# Side-chain changes in a nanobody against a Pseudomonas acyl carrier protein

The surface of the Pseudomonas acyl carrier protein covered by this nanobody (VHH) comprised a largely hydrophobic helical patch, neighbouring charged residues and the N-terminus. All structures and binding outcomes described here came from computation, and none was measured.

Target sequence: MNRNEIQQHVFNTIGRILVDKSEIHEDSSFKDLMLDEDDVNELFKQLQDDYGFEFPAAVKLRAVEKPEELILPMLVDLILMLKKDQPKRSGEKTEGTSKE

Starting nanobody: QVQLVESGGGLVQAGGSLRLSCAASGRGFIIILSGWFRQAPGKERDIVAAISPEEDYTYYADSVKGRFTISRDNAKNTVYLQMNSLKPEDTAVYYCNAHVQREDEEDLYPSWGQGTQVTVSS

Folding the sequences together gives this model.
Amino acid sequence: MNRNEIQQHVFNTIGRILVDKSEIHEDSSFKDLMLDEDDVNELFKQLQDDYGFEFPAAVKLRAVEKPEELILPMLVDLILMLKKDQPKRSGEKTEGTSKE
Amino acid sequence: QVQLVESGGGLVQAGGSLRLSCAASGRGFIIILSGWFRQAPGKERDIVAAISPEEDYTYYADSVKGRFTISRDNAKNTVYLQMNSLKPEDTAVYYCNAHVQREDEEDLYPSWGQGTQVTVSS
Repeated sequence: MNRNEIQQHVFNTIGRILVDKSEIHEDSSFKDLMLDEDDVNELFKQLQDDYGFEFPAAVKLRAVEKPEELILPMLVDLILMLKKDQPKRSGEKTEGTSKE
Repeated sequence: QVQLVESGGGLVQAGGSLRLSCAASGRGFIIILSGWFRQAPGKERDIVAAISPEEDYTYYADSVKGRFTISRDNAKNTVYLQMNSLKPEDTAVYYCNAHVQREDEEDLYPSWGQGTQVTVSS
């Protein structure tokens, strides 16, 4: 999964959580998204489940206590840093981003 | 294969400084150096600092903010961690991290160095 696929998945996940929401921008902070603590916990739980890792506790705490200091590009890059290697598919395709 | 080689660790007195370096190599791969983690005895590996691919932003753990600085030199394929005002609590093995992609594939995965020991004495 490449960075664009992760970014899109993060956007889609936030979009599902924010039933009645503001627009999500590429560089939105957690403050801009107006996520409450339950939404933040739900978001991190889903991303951790999807990518097979745990975010450091300090990152989750920052998202709640200093939401202006955690922007979406940083969250995407943290996922890239921490995700487990995905097994090569055994006949199943990953979500397709364009291949060149 | 991809190789990440950390250097610059050692023993230093509290209040001192160290500069860690991580150099990456790997023919047939795209390698993006992205951050530093550390692992103290009996603890899990935890994030210390991260830097975006384009250096638009940096992340620092609260415990190191203002004391540590991450930087990257893409021409040398090297990431640095400048550690100032070191405390005994900073004692850990420090690991650099990269995102790697084979040139013929779309998938990215993390790669880690072997680690370099930093010991801060009182």

Residues were numbered sequentially along each chain, without an antibody numbering scheme. In the starting model, CDR2 lay over target M74 and D77, CDR3 reached target L80, M81 and the N-terminus, and the framework faced target R62 and E69. Each mutant was built from, and compared with, the best design so far, termed the incumbent.

## H99V

H99, in the binder's CDR3, rested against target L80 and hydrogen-bonded to its backbone. With valine there, predicted affinity rose sharply, and the mutant became the incumbent. V99 gave up the hydrogen bond but touched both L80 and M81, suggesting that a compact nonpolar group suited this hydrophobic pair. The pose also shifted, with binder D107 settling against target M1 and binder Y57 losing some contacts, so the gain may not have been purely local.

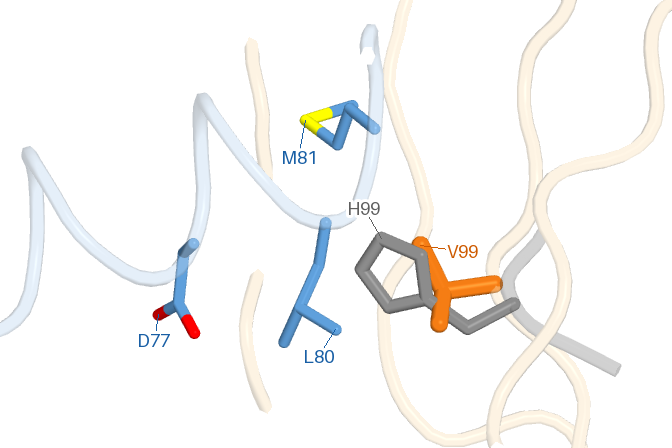
H99V beside target D77, L80 and M81, with the old side chain in gray, the new one in orange and target residues in blue. Dashes in these pictures mark polar contacts in a single prediction; a bond that most other predictions lack is treated as absent in the text.

## Y57T/P110L

Binder Y57, in CDR2, lay against target P73 and M74 and hydrogen-bonded to D77, while P110, in CDR3, touched target M81. The double mutant was expected to be a much weaker binder. No reliable pose emerged. Threonine probably lacked the reach of tyrosine, and leucine may have crowded M81, but their effects could not be separated.

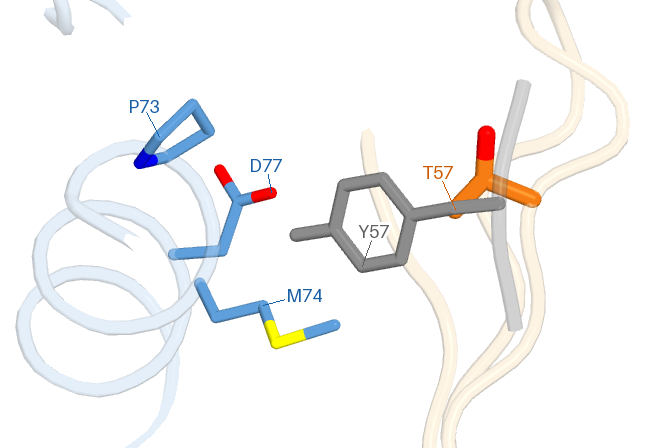
Y57T overlaid on the earlier pose, with target P73, M74 and D77.

## D107T/P110F

In CDR3, D107 touched target M1 and hydrogen-bonded to its backbone, and P110 sat against target M81. Together the changes were predicted to weaken binding severely. The complex could not be modelled with confidence. Loss of the carboxylate near the N-terminus, a bulky ring beside M81, or both could have been responsible.

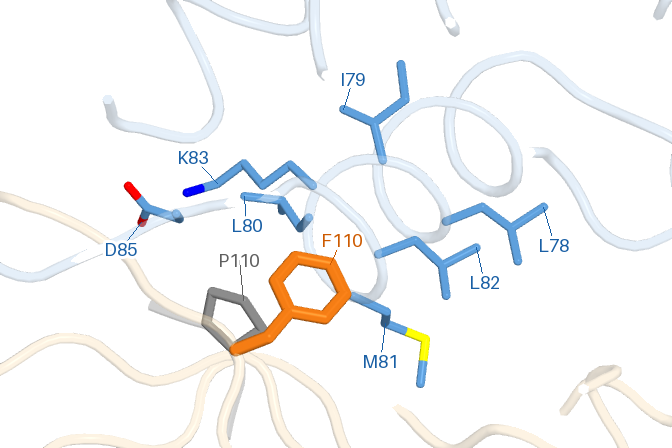
P110F superimposed on the earlier pose, near target L80, M81, L82 and D85.

## N97A

The CDR3 residue N97 contacted target M81 and formed a hydrogen bond with its backbone. Predicted affinity fell steeply on substitution with alanine, and no dependable pose remained. A methyl group cannot hydrogen-bond and fills less space, so the amide probably helped to hold the binder on this part of the helix.

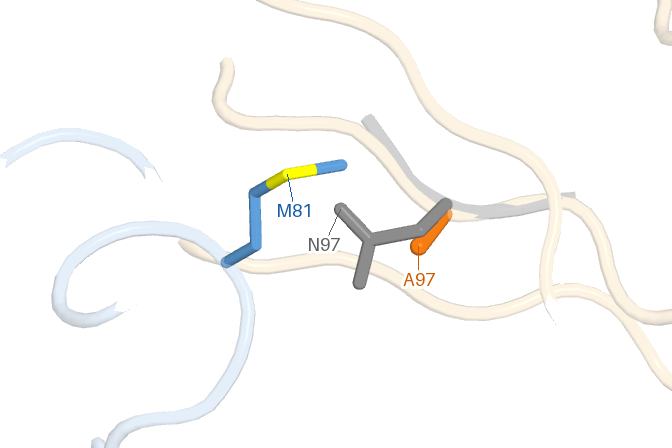
N97A placed on the earlier pose, opposite target M81.

## Y59H

Binder Y59, in CDR2, leaned against target R62. Histidine at this position was expected to reduce affinity greatly. The binder's placement became uncertain, perhaps because the smaller ring offered the arginine less surface and no compensating negative charge.

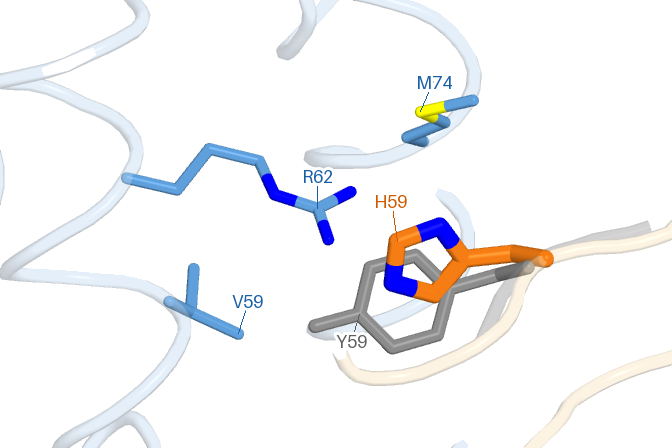
Y59H overlaid on the earlier pose, with target V59, R62 and M74.

## S52T

S52, in CDR2, only grazed target D77. The modelled interaction became far weaker with threonine, and no trustworthy pose was obtained. So marginal a contact did not explain the size of the loss, although branching close to the backbone may have disturbed the loop.

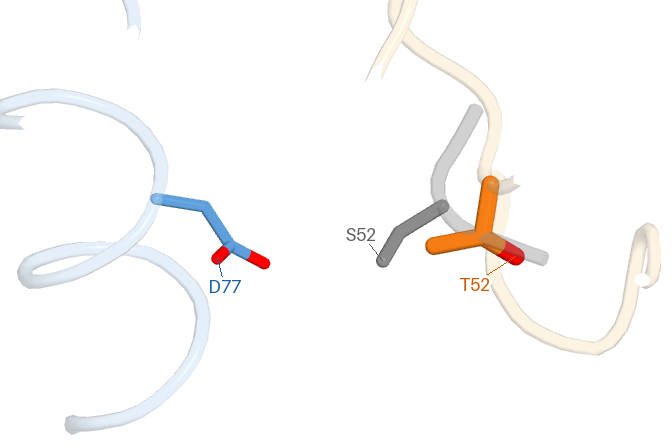
S52T superimposed on the earlier pose, beside target D77.

## L33W/V99Y

L33, in the binder's CDR1, contacted target D77 and M81, and V99 contacted target L80 and M81. This mutant was expected to be a far weaker binder and could not be placed reliably. Two large aromatic groups probably overfilled the space around M81, though neither could be blamed individually.

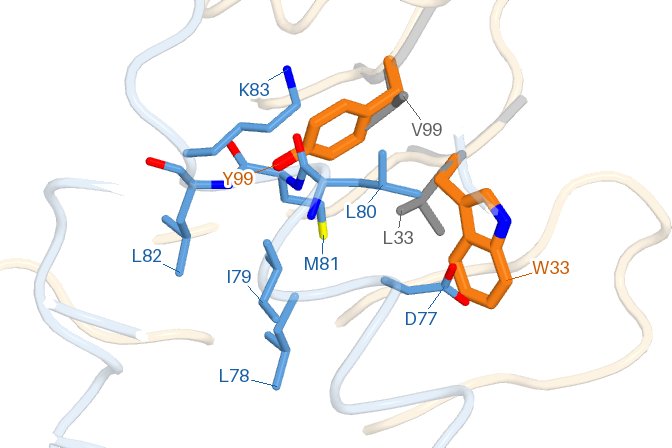
L33W and V99Y laid onto the earlier pose, along target D77 to K83.

## Y59T

This change put a short, branched, polar side chain in place of the binder tyrosine that lay against target R62. Predicted affinity dropped heavily, and the model gave no credible pose. Like histidine, threonine presumably surrendered the tyrosine's contact without supplying a charge to attract the arginine.

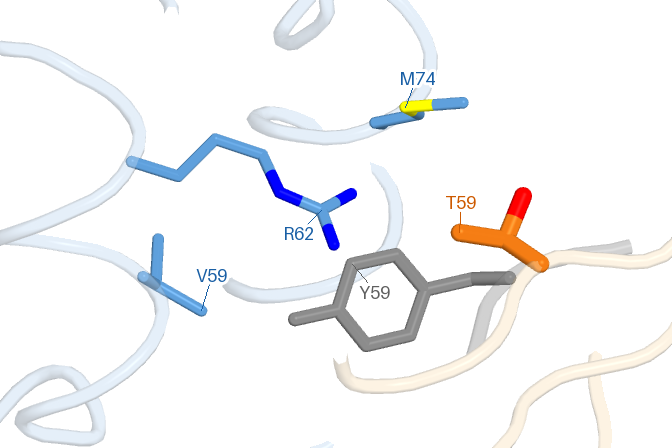
Y59T placed on the earlier pose, with target V59, R62 and M74.

## Y59I/V99Y

Binder Y59 bordered target R62, and V99 sat against target L80 and M81. The pair of changes was predicted to weaken binding markedly, leaving the pose unresolved. Isoleucine offered R62 neither a ring nor a charge, and tyrosine may have been too large at position 99. V99Y had again appeared with another change, so its own effect stayed unknown.

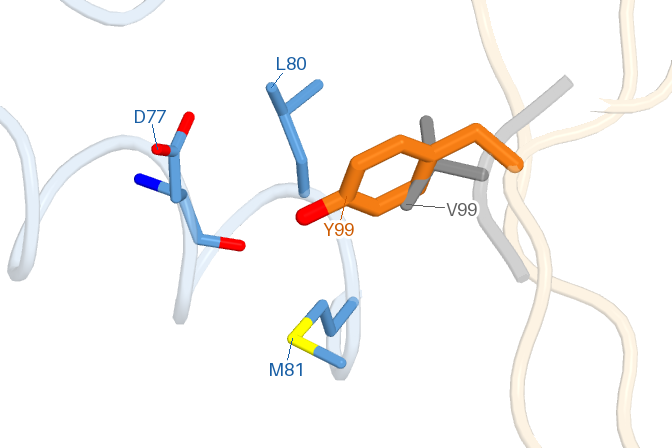
V99Y overlaid on the earlier pose, near target D77, L80 and M81.

## L33E

Binder L33 made nonpolar contact with target D77 and M81. Glutamate was expected to reduce affinity, and the incumbent was retained. E33 kept both contacts and reached L80, but it brought a negative charge close to D77. Repulsion, together with the cost of placing a carboxylate against hydrophobic residues, probably outweighed the added contact.

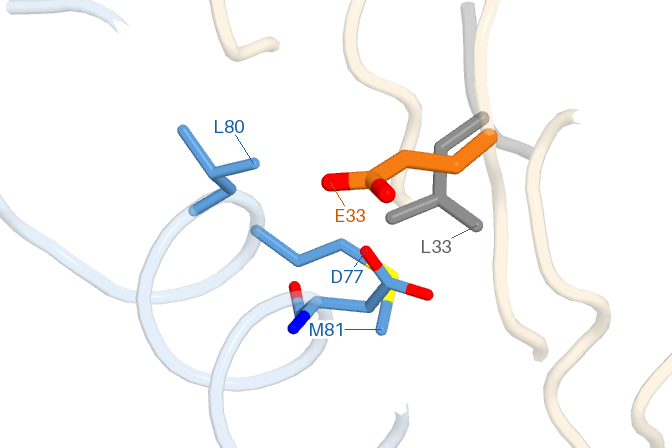
L33E with target D77, L80 and M81.

## S52N/P110S

Binder S52 lay at the very edge of contact with target D77, and P110 rested on target M81. The modelled interaction became stronger, and this mutant succeeded H99V as the incumbent while retaining its valine. N52 hydrogen-bonded to D77, and S110 hydrogen-bonded to the M81 backbone while still touching that residue. Binder Y57 also gained contact with target I71 and D77, and Y59 with M74. Asparagine probably reached the carboxylate better than serine or threonine could, but the benefit could not be assigned to either change alone.

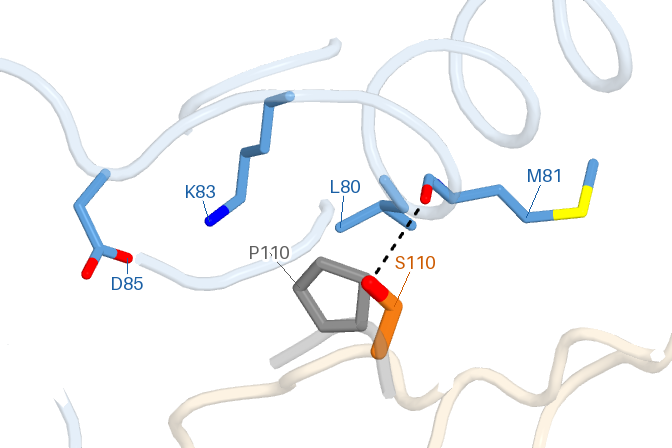
P110S with target L80, M81, K83 and D85.

## D107L

Binder D107 lay against target M1 and hydrogen-bonded to its backbone. With leucine, predicted affinity fell by a wide margin. L107 made only glancing contact with M1; elsewhere, binder L108 met target R3 and Y57 lost its close packing with D77. The exposed N-terminus seemed to favor a carboxylate over a similarly sized hydrophobic group.

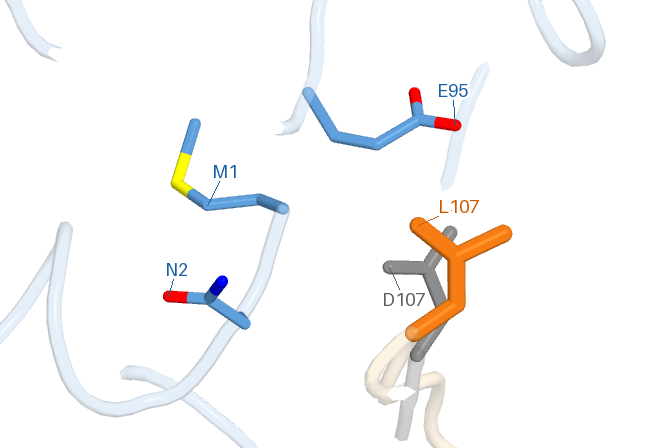
D107L with target M1, N2 and E95.

## L33I/S110A

L33 touched target D77 and M81, while S110 touched M81 and hydrogen-bonded to its backbone. Predicted affinity was essentially unchanged, so the incumbent stayed. I33 added contact with L80, whereas A110 remained against M81 without the hydrogen bond. Binder D107 also lost its bond to the M1 backbone. Gains and losses may have cancelled, but neither hydrogen bond appeared indispensable, so the D107L result probably involved more than a missing bond.

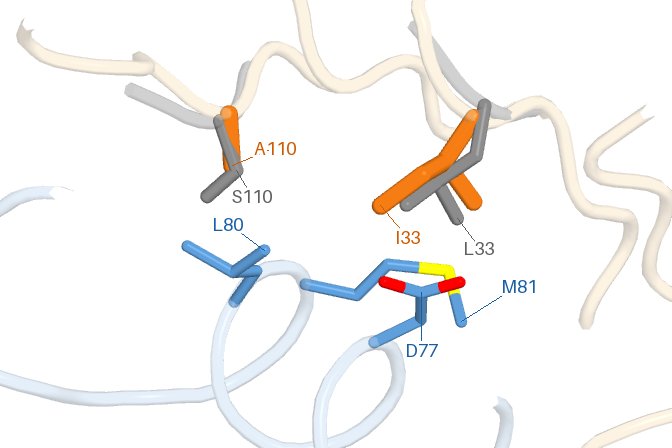
L33I and S110A beside target D77, L80 and M81.

## Y59D

In the incumbent, Y59 now contacted both target R62 and M74. Aspartate was predicted to strengthen binding, and the change was carried forward. D59 kept contact with M74 and formed a salt bridge with R62, while framework residue D62 lost its own bridge to that arginine. Charge pairing probably repaid the loss of the ring, as histidine, threonine and isoleucine could not, although those had been tested before S52N/P110S was introduced.

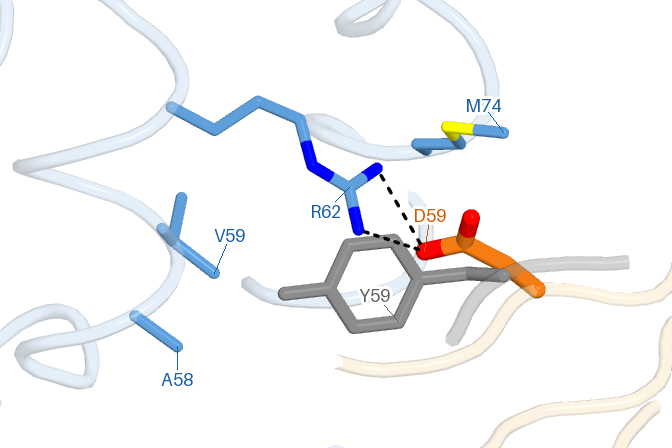
Y59D with target A58, V59, R62 and M74.

## S110F

Binder S110 sat against target M81, hydrogen-bonded to its backbone. Phenylalanine alone was expected to reduce affinity drastically, and no convincing pose was found. Because alanine had been tolerated alongside L33I, bulk was a likelier cause than the missing hydroxyl. This also fitted the earlier double mutants carrying leucine or phenylalanine here.

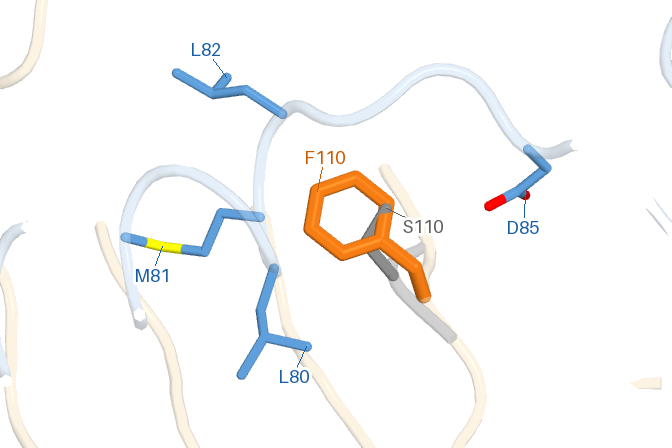
S110F superimposed on the earlier pose, with target L80, M81, L82 and D85.

## L33Y

Binder L33 occupied the space next to target D77 and M81. The tyrosine mutant was expected to be a much weaker binder, and its position on the target could not be established. An aromatic ring probably did not fit where leucine and isoleucine did, consistent with the tryptophan-containing mutant.

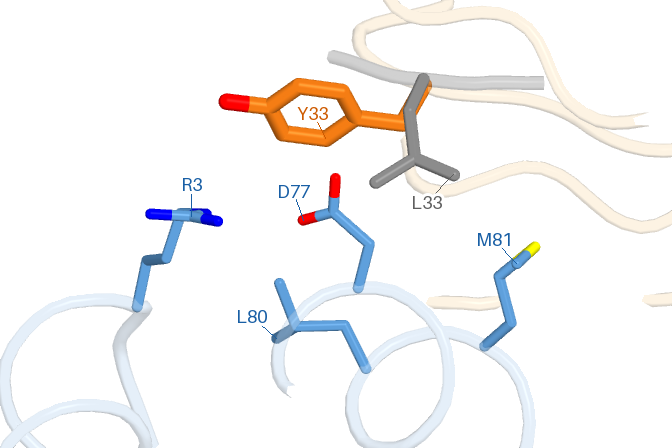
L33Y laid onto the earlier pose, near target R3, D77, L80 and M81.

## The resulting design

The best design overall combined S52N/Y59D/H99V/P110S. It was expected to be a far stronger binder than the starting nanobody, and its interface was modelled with confidence.

Final sequence: QVQLVESGGGLVQAGGSLRLSCAASGRGFIIILSGWFRQAPGKERDIVAAINPEEDYTDYADSVKGRFTISRDNAKNTVYLQMNSLKPEDTAVYYCNAVVQREDEEDLYSSWGQGTQVTVSS

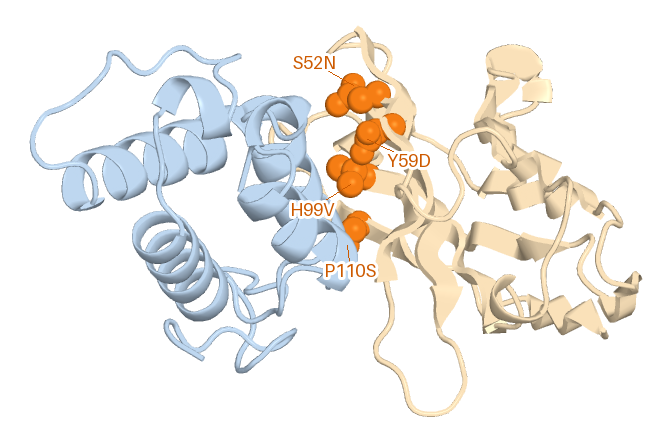
The whole final complex, with the target in pale blue, the binder in pale orange and side chains differing from the start as orange spheres.

## What the predictions favored against this target

The interface centered on target M81 and its neighbours L80 and L82, covered by binder L33, F37, N97, V99, S110 and W112. The predictions favored a close fit here: a medium aliphatic residue at 33, valine at 99, a small residue at 110 and an asparagine at 97 bonded to the target backbone. Every mutant that added an aromatic ring at 33, 99 or 110 fared much worse, although position 99 was never tested that way alone.

Around this patch, the models favored polar partners matched to the target. Target D77 accepted hydrogen bonds from binder N52 and Y57, target R62 paired with binder D59, and the N-terminus was held by binder E106, D107 and the L108 backbone. Salt bridges from binder E55, D62 and K65 to target R3, K66 and E69, respectively, completed the rim but were not tested.

The predictions argued against bulk beside M81, negative charge next to D77, threonine at 52, alanine at 97, leucine at 107, and replacing Y59 with a smaller residue that offered R62 no opposite charge.